Engineer: Which surface of the ABM domain-containing protein from Simonsiella muelleri does our 84-residue minibinder cover?
Target: MIGAVSDCSVPLENQAEFEKLMSDFIRYTRRQPGCIYYDFGRVAGNSTQYIVVQKWATEADLENYLADPEFRLKVMKIIKLAKDLLAVETFNLLI
Starting binder: NEELIEEAENKLKNYAAFMRFILGRSGNKPYEELYDQFLDAKDDILDDVRESGEVSEELMEEAEDRMEEVAEEILDEYEEIRKQ

Here is the predicted structure of the unmutated complex.
């Protein structure tokens, strides 16, 4: 199993649109083959920072998801709204 | 304008983070070459911003639009390579 974690900051004026686009993106992502979970939240005590956590059954499932044209179409709209986007950390789940 | 240039760098860095997640995970040489092409284009766009003399929100939007166009072109090639 593959886990993934990422952070971003989103200016207050963009948060309403960001959360709307993320809601649609998460619904799309959760339907993808091998997606075990995809969760999105705002960091407690930090009004502009968000965390995404993901779990995928296999690396091939994750790679197929990343290659889907619909994935990139949705993410490109979301990137425009962020101030800082940190690199996605991926890892093998040991338990 | 140093502050606006730094802002442009951060915005384009966001696209590099996204492209690295797609292209940089596999160790696959054609994908690494596509990522390098993306980084070269990012450097060219930032150089144009630094050389403009008038850094504005309009110039930064144009730089981001150029970066997005490059990302789309490279991801089209990525998809063609994957289909082979």
């Amino acid at each position: 199993m593959i886990g993934a974690v990422s952070d971003c900051s989103v200016p207050l004026e963009n948060q309403a649109e960001f959360e709307k686009l993320m809601s649609d993106f998460i619904r799309y992502t959760r339907r993808q083959p091998g997606c075990i979970y995809y969760d999105f939240g705002r960091v407690a005590g930090n009004s502009t920072q968000y965390i995404v956590v993901q779990k995928w059954a296999t690396e091939a499932d994750l790679e197929n998801y990343l290659a889907d044209p619909e994935f990139r179409l949705k993410v490109m709209k979301i990137i425009k709204l962020a101030k800082d986007l940190l690199a996605v950390e991926t890892f093998n789940l040991l338990i | 304008n140093e502050e606006l240039i730094e802002e442009a760098e951060n915005k384009l860095k966001n696209y590099a983070a996204f492209m690295r997640f797609i292209l940089g995970r596999s160790g696959n040489k054609p994908y690494e070459e596509l990522y390098d092409q993306f980084l070269d284009a990012k450097d060219d766009i930032l150089d144009d911003v630094r050389e403009s003399g008038e850094v504005s929100e309009e110039l930064m939007e144009e730089a981001e639009d150029r970066m997005e166009e490059v990302a789309e072109e490279i991801l089209d090639e990525y998809e063609e390579i994957r289909k082979q």

Analyst: Its first and third helices cover the target's helical stretch from Glu59 to Lys80 and the adjoining strand and loops. All structures and binding changes here are computed, not measured.

Engineer: Is binding preserved with Asn10Trp+Phe18Tyr?

Analyst: No, it's predicted to fall. In the first helix, Trp10 leans on target Lys83, while Tyr18 keeps most of phenylalanine's contacts. Its hydroxyl may suit the greasy patch around target Phe71 poorly, but either substitution could be responsible.

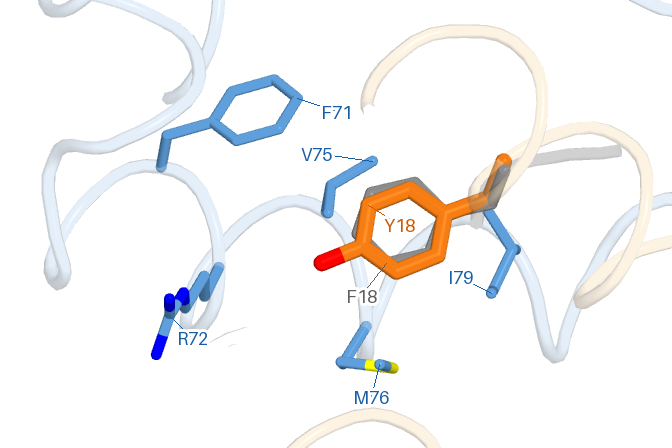
Phe18Tyr beside target Phe71, Val75 and Met76, with the old side chain gray, the new orange and target residues blue. Each close-up shows one of several predicted models, with close polar atoms joined by dashes; the description keeps to bonds found in a majority of the models.

Engineer: Is binding preserved, improved or reduced following Leu75Ile+Glu79Lys?

Analyst: Sharply reduced, in the prediction. In the third helix, Ile75 loses leucine's backbone hydrogen bond to target Arg72. Lys79 replaces a salt bridge to that arginine with a like charge, suggesting repulsion.

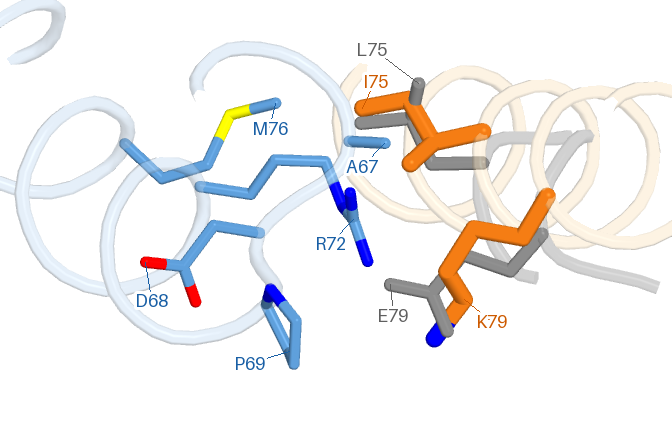
Leu75Ile+Glu79Lys near target Arg72 and Met76.

Engineer: Is Glu68Ile+Glu79Ala a gain, a loss or neutral?

Analyst: A predicted gain, making this the best design so far. Ile68 trades a salt bridge for nonpolar contact with target Lys80, while binder Ala79 and Glu72 no longer pair with target Arg72. Those bridges appear dispensable, though neither substitution earns separate credit.

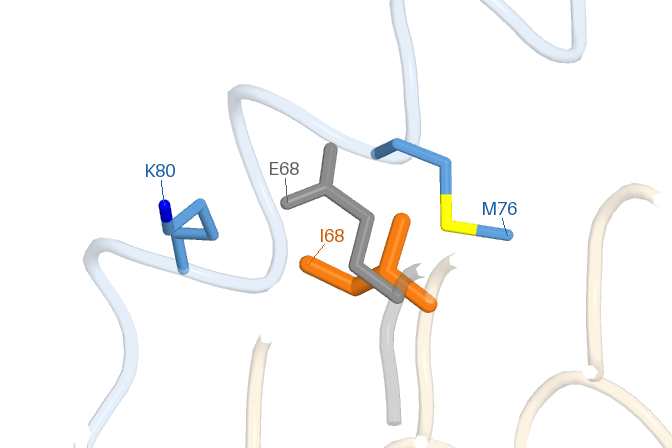
Glu68Ile beside target Met76 and Lys80.

Engineer: How would you describe the impact of Arg25Gly+Glu64Val?

Analyst: Strongly negative, the prediction says. Glycine in the binder's loop gives up arginine's salt bridge to target Glu63 and contact with Leu62, plausibly a costly loss. Val64 still touches target Lys80, as glutamate did.

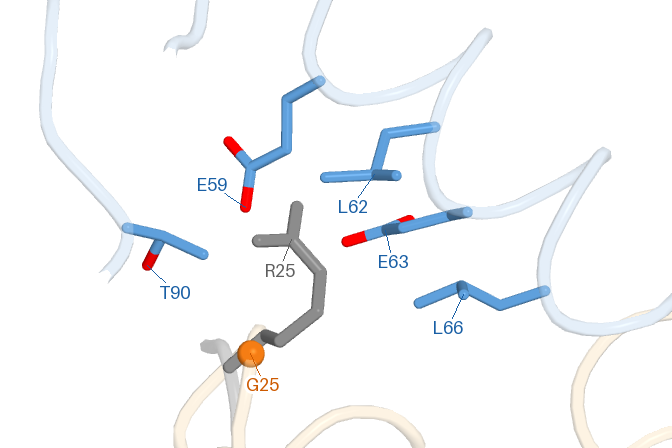
Arg25Gly near target Glu59, Leu62 and Glu63.

Engineer: What does Ile22Glu+Arg82Ile do to binding?

Analyst: It's expected to weaken it greatly, though the complex cannot be modelled reliably. Binder Ile22 lay against target Leu66 and Phe71, an unwelcoming place for a charge. Binder Arg82 made polar bonds to target Glu63 and Asn64 that isoleucine cannot.

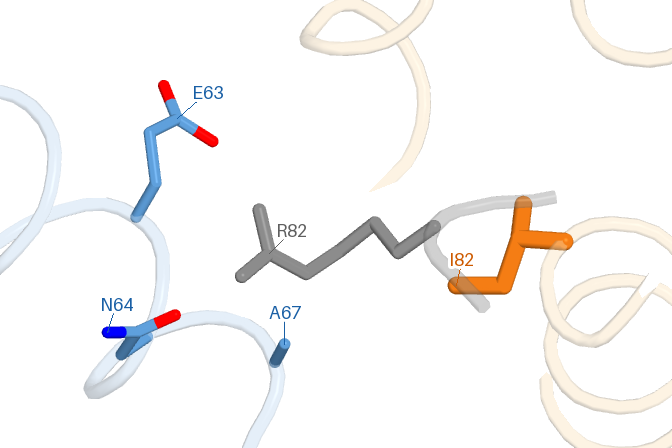
Arg82Ile near target Glu63, Asn64 and Ala67.

Engineer: Would Asn14Gln+Phe21Leu make the binder better?

Analyst: Probably not; it's predicted to be far worse. The longer Gln14 loses the hydrogen bond to target Leu85's backbone, and the smaller Leu21 no longer reaches target Thr90. Either could matter.

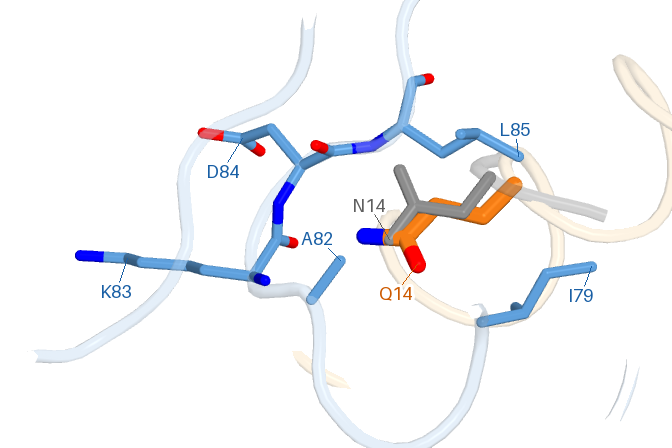
Asn14Gln beside target Lys83, Asp84 and Leu85.

Engineer: Is binding preserved with Asn14Ser?

Analyst: Yes, essentially, in the prediction. Serine keeps the bond to target Leu85's backbone and drops the one to Lys83, suggesting the former matters more. The best design so far retains asparagine.

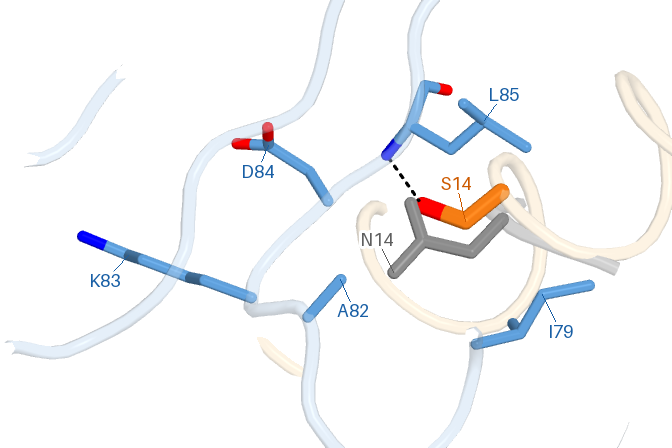
Asn14Ser beside target Lys83, Asp84 and Leu85.

Engineer: Does Lys11Arg+Glu64Gln preserve, improve or reduce binding?

Analyst: It reduces predicted binding steeply. Binder Lys11 hydrogen-bonded to the backbone of target Lys80 and Ala82, whereas arginine finds no stable partner in this model. Gln64 only grazes target Lys80. The pair doesn't reveal which is costlier.

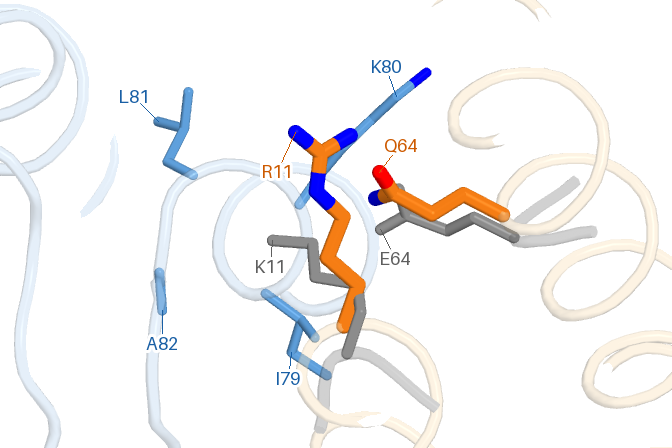
Lys11Arg+Glu64Gln near target Lys80 and Ala82.

Engineer: Gain, loss or neutral for Phe21Ile+Leu75Phe?

Analyst: A large predicted loss. Phe75 still rests against target Arg72, but Ile21, like leucine earlier, falls short of target Thr90. That hints at a need for the ring's reach, although both replacements came with another substitution.

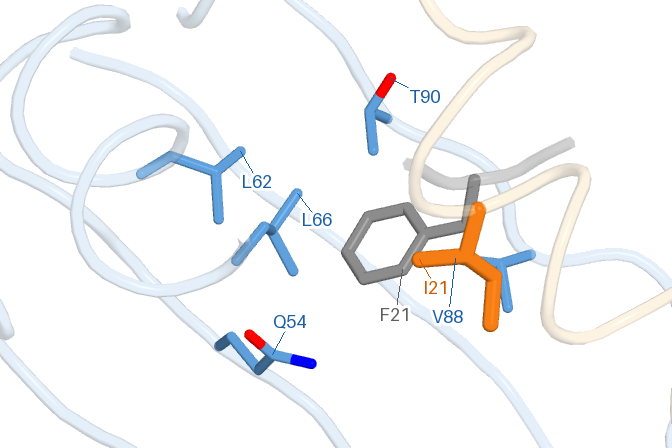
Phe21Ile near target Leu66, Val88 and Thr90.

Engineer: What is the impact of Glu72Leu?

Analyst: Most likely positive for predicted binding, so we carry it forward. The glutamate offered only a backbone hydrogen bond to target Arg72. Leucine nestles against target Arg72, Leu73 and Met76, and binder Ile68 now meets Met76 too. Covering this nonpolar surface probably explains the gain.

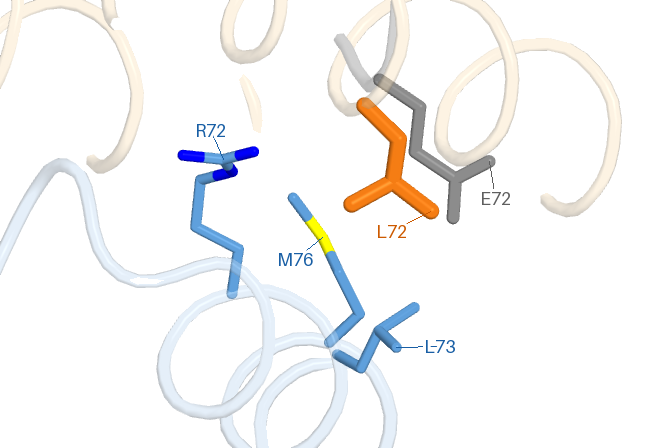
Glu72Leu beside target Arg72, Leu73 and Met76.

Engineer: What does Lys11Leu+Ala17Val do?

Analyst: It weakens modelled binding. Val17, in the first helix, touches target Leu85 and Ala87 more fully than alanine did. Leucine's side chain, however, cannot donate lysine's hydrogen bonds to the target backbone, which may outweigh that contact.

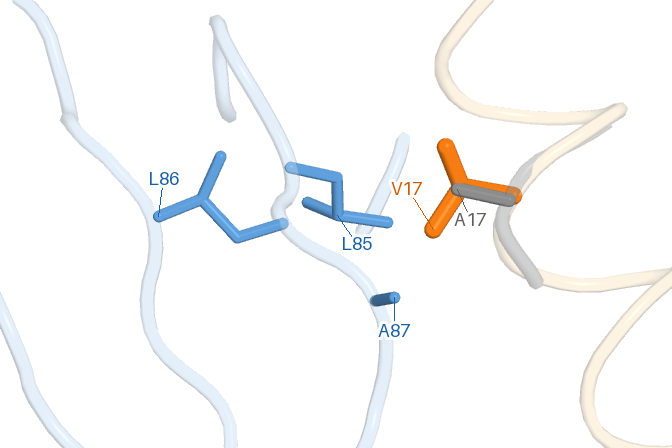
Ala17Val beside target Leu85 and Ala87.

Engineer: Would Ala17Asn+Leu75Gly improve the binder?

Analyst: Probably, yes; the prediction improves, and this becomes the best design so far. Where alanine scarcely reached, Asn17 hydrogen-bonds to target Leu85's backbone and touches Leu86 and Ala87. Gly75 exchanges leucine's contact with target Arg72 for a backbone hydrogen bond. Binder Tyr78 also gains a bond to target Glu63's backbone. The pair may seat the helices better, with the credit undivided.

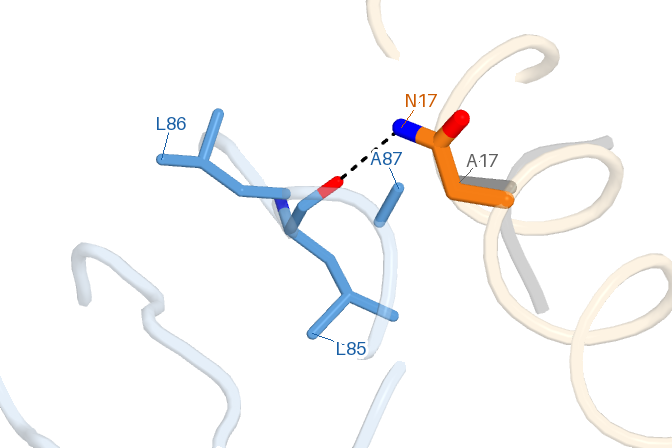
Ala17Asn beside target Leu85, Leu86 and Ala87.

Engineer: Is binding preserved with Lys13Arg+Glu61Asp?

Analyst: Yes, it's predicted to stay about level, and neither is adopted. Binder position 13 has no lasting target contact with either side chain. The shorter Asp61 loses glutamate's salt bridge to target Lys80.

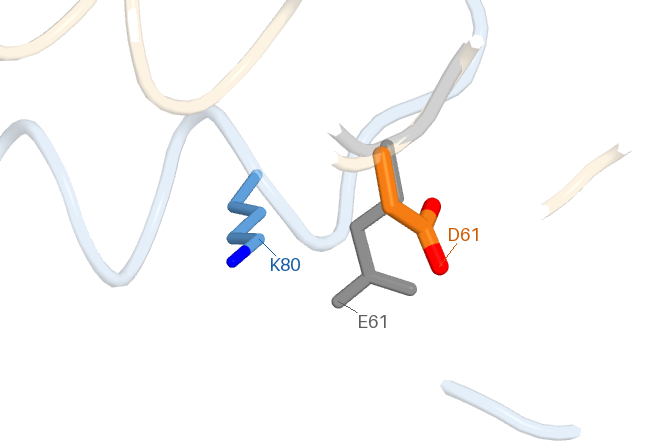
Glu61Asp near target Lys80.

Engineer: Preserved, improved or reduced following Tyr15Asn?

Analyst: Greatly reduced, as modelled. The first-helix tyrosine covered target Met76 and Ile79, which small, polar asparagine merely brushes. Contacts elsewhere disappear too, so the ring probably helps position the whole binder.

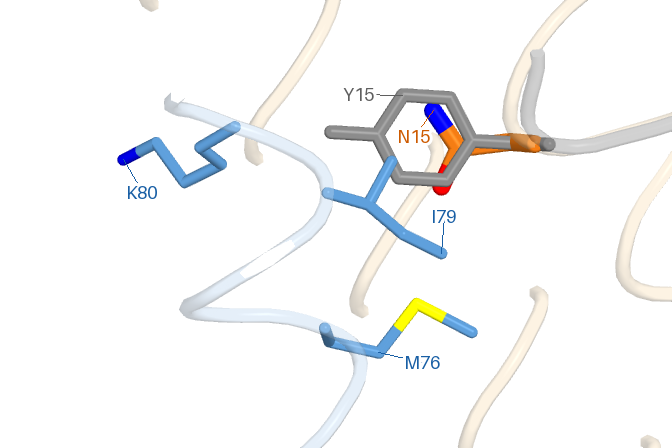
Tyr15Asn near target Met76 and Ile79.

Engineer: How would you label Arg25Tyr+Leu72Lys?

Analyst: A predicted loss. Tyr25 spreads over more of the target, reaching Ile2 and Thr90, but forfeits arginine's salt bridges to Glu59 and Glu63. Binder Lys72 abandons leucine's nonpolar contacts and puts a positive charge near target Arg72. Both could hurt.

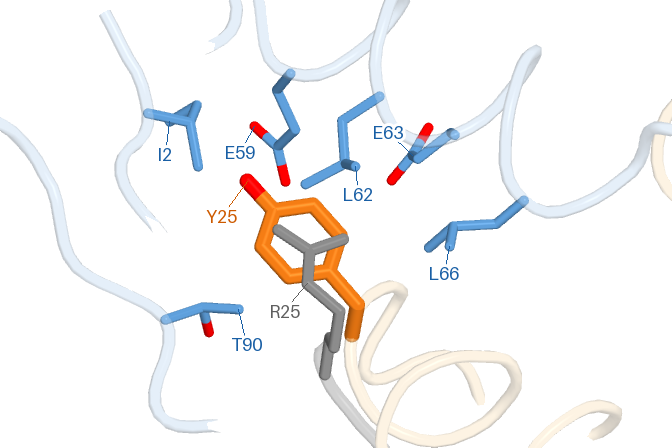
Arg25Tyr near target Ile2, Glu59, Glu63 and Thr90.

Engineer: What impact does Lys11Arg have alone?

Analyst: Negligible, the prediction suggests, so lysine stays. This time arginine keeps the bonds to the backbone of target Lys80 and Ala82 and adds Ile79. That casts suspicion on Glu64Gln in the earlier round, although the surrounding design has since changed.

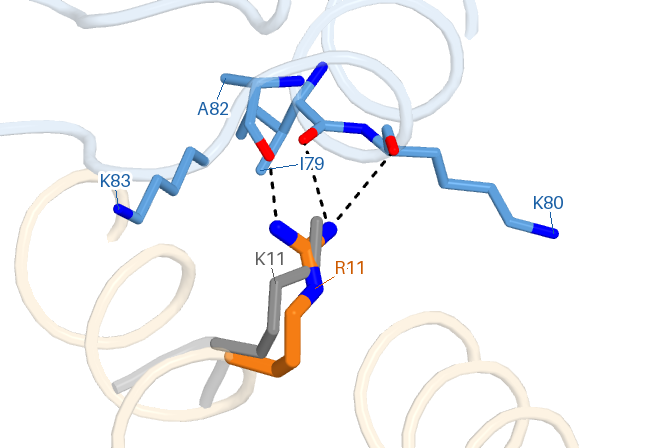
Lys11Arg beside target Ile79, Lys80 and Ala82.

Engineer: What does Glu61Asp do alone?

Analyst: Nothing notable; predicted binding holds steady, and glutamate stays. The salt bridge to target Lys80 vanishes again and seems expendable, perhaps because binder Asp65 also pairs with that lysine.

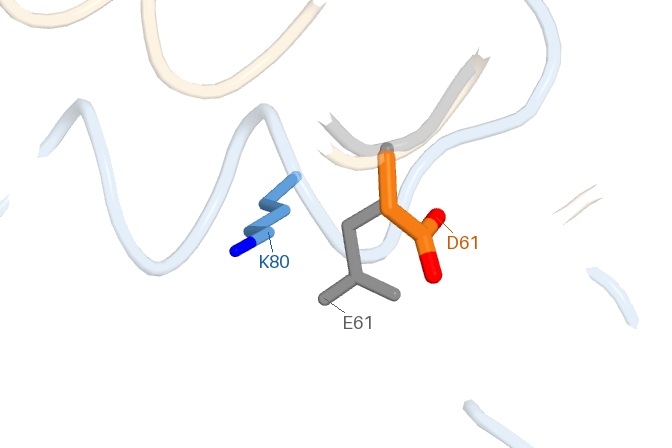
Glu61Asp near target Lys80.

Engineer: Which design comes out best overall?

Analyst: The one carrying Ala17Asn+Glu68Ile+Glu72Leu+Leu75Gly+Glu79Ala. It is predicted to bind far better than the start, with a confidently modelled interface.
Final binder: NEELIEEAENKLKNYANFMRFILGRSGNKPYEELYDQFLDAKDDILDDVRESGEVSEELMEEAEDRMIEVALEIGDEYAEIRKQ

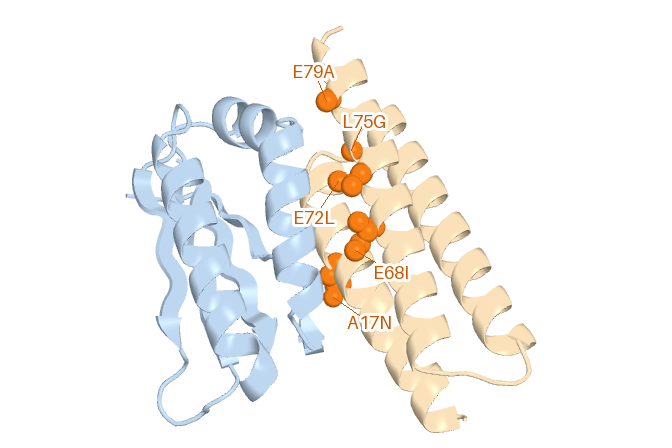
The final complex, with the target pale blue, the binder pale orange and the side chains that differ from the start as orange spheres.

Engineer: What does this target want from a binder?

Analyst: The predictions favor aromatic rings at binder positions 15, 18 and 21 and nonpolar side chains at 22, 68 and 72, covering the target's greasy surface from Leu62 to Ile79. Along the target's exposed backbone from Lys80 to Leu85, they favor hydrogen-bonding side chains: lysine or arginine at binder position 11, asparagine or serine at 14, and asparagine at 17. Binder Arg25 and Arg82 complement the acidic area around target Glu63, while small residues suit binder positions 75 and 79.

They disfavor shrinking the rings, adding charge to the nonpolar patch, placing lysine near target Arg72 and possibly replacing binder Glu64. The evidence is clearest for binder Tyr15 and Leu72, since most other preferences rest on paired substitutions.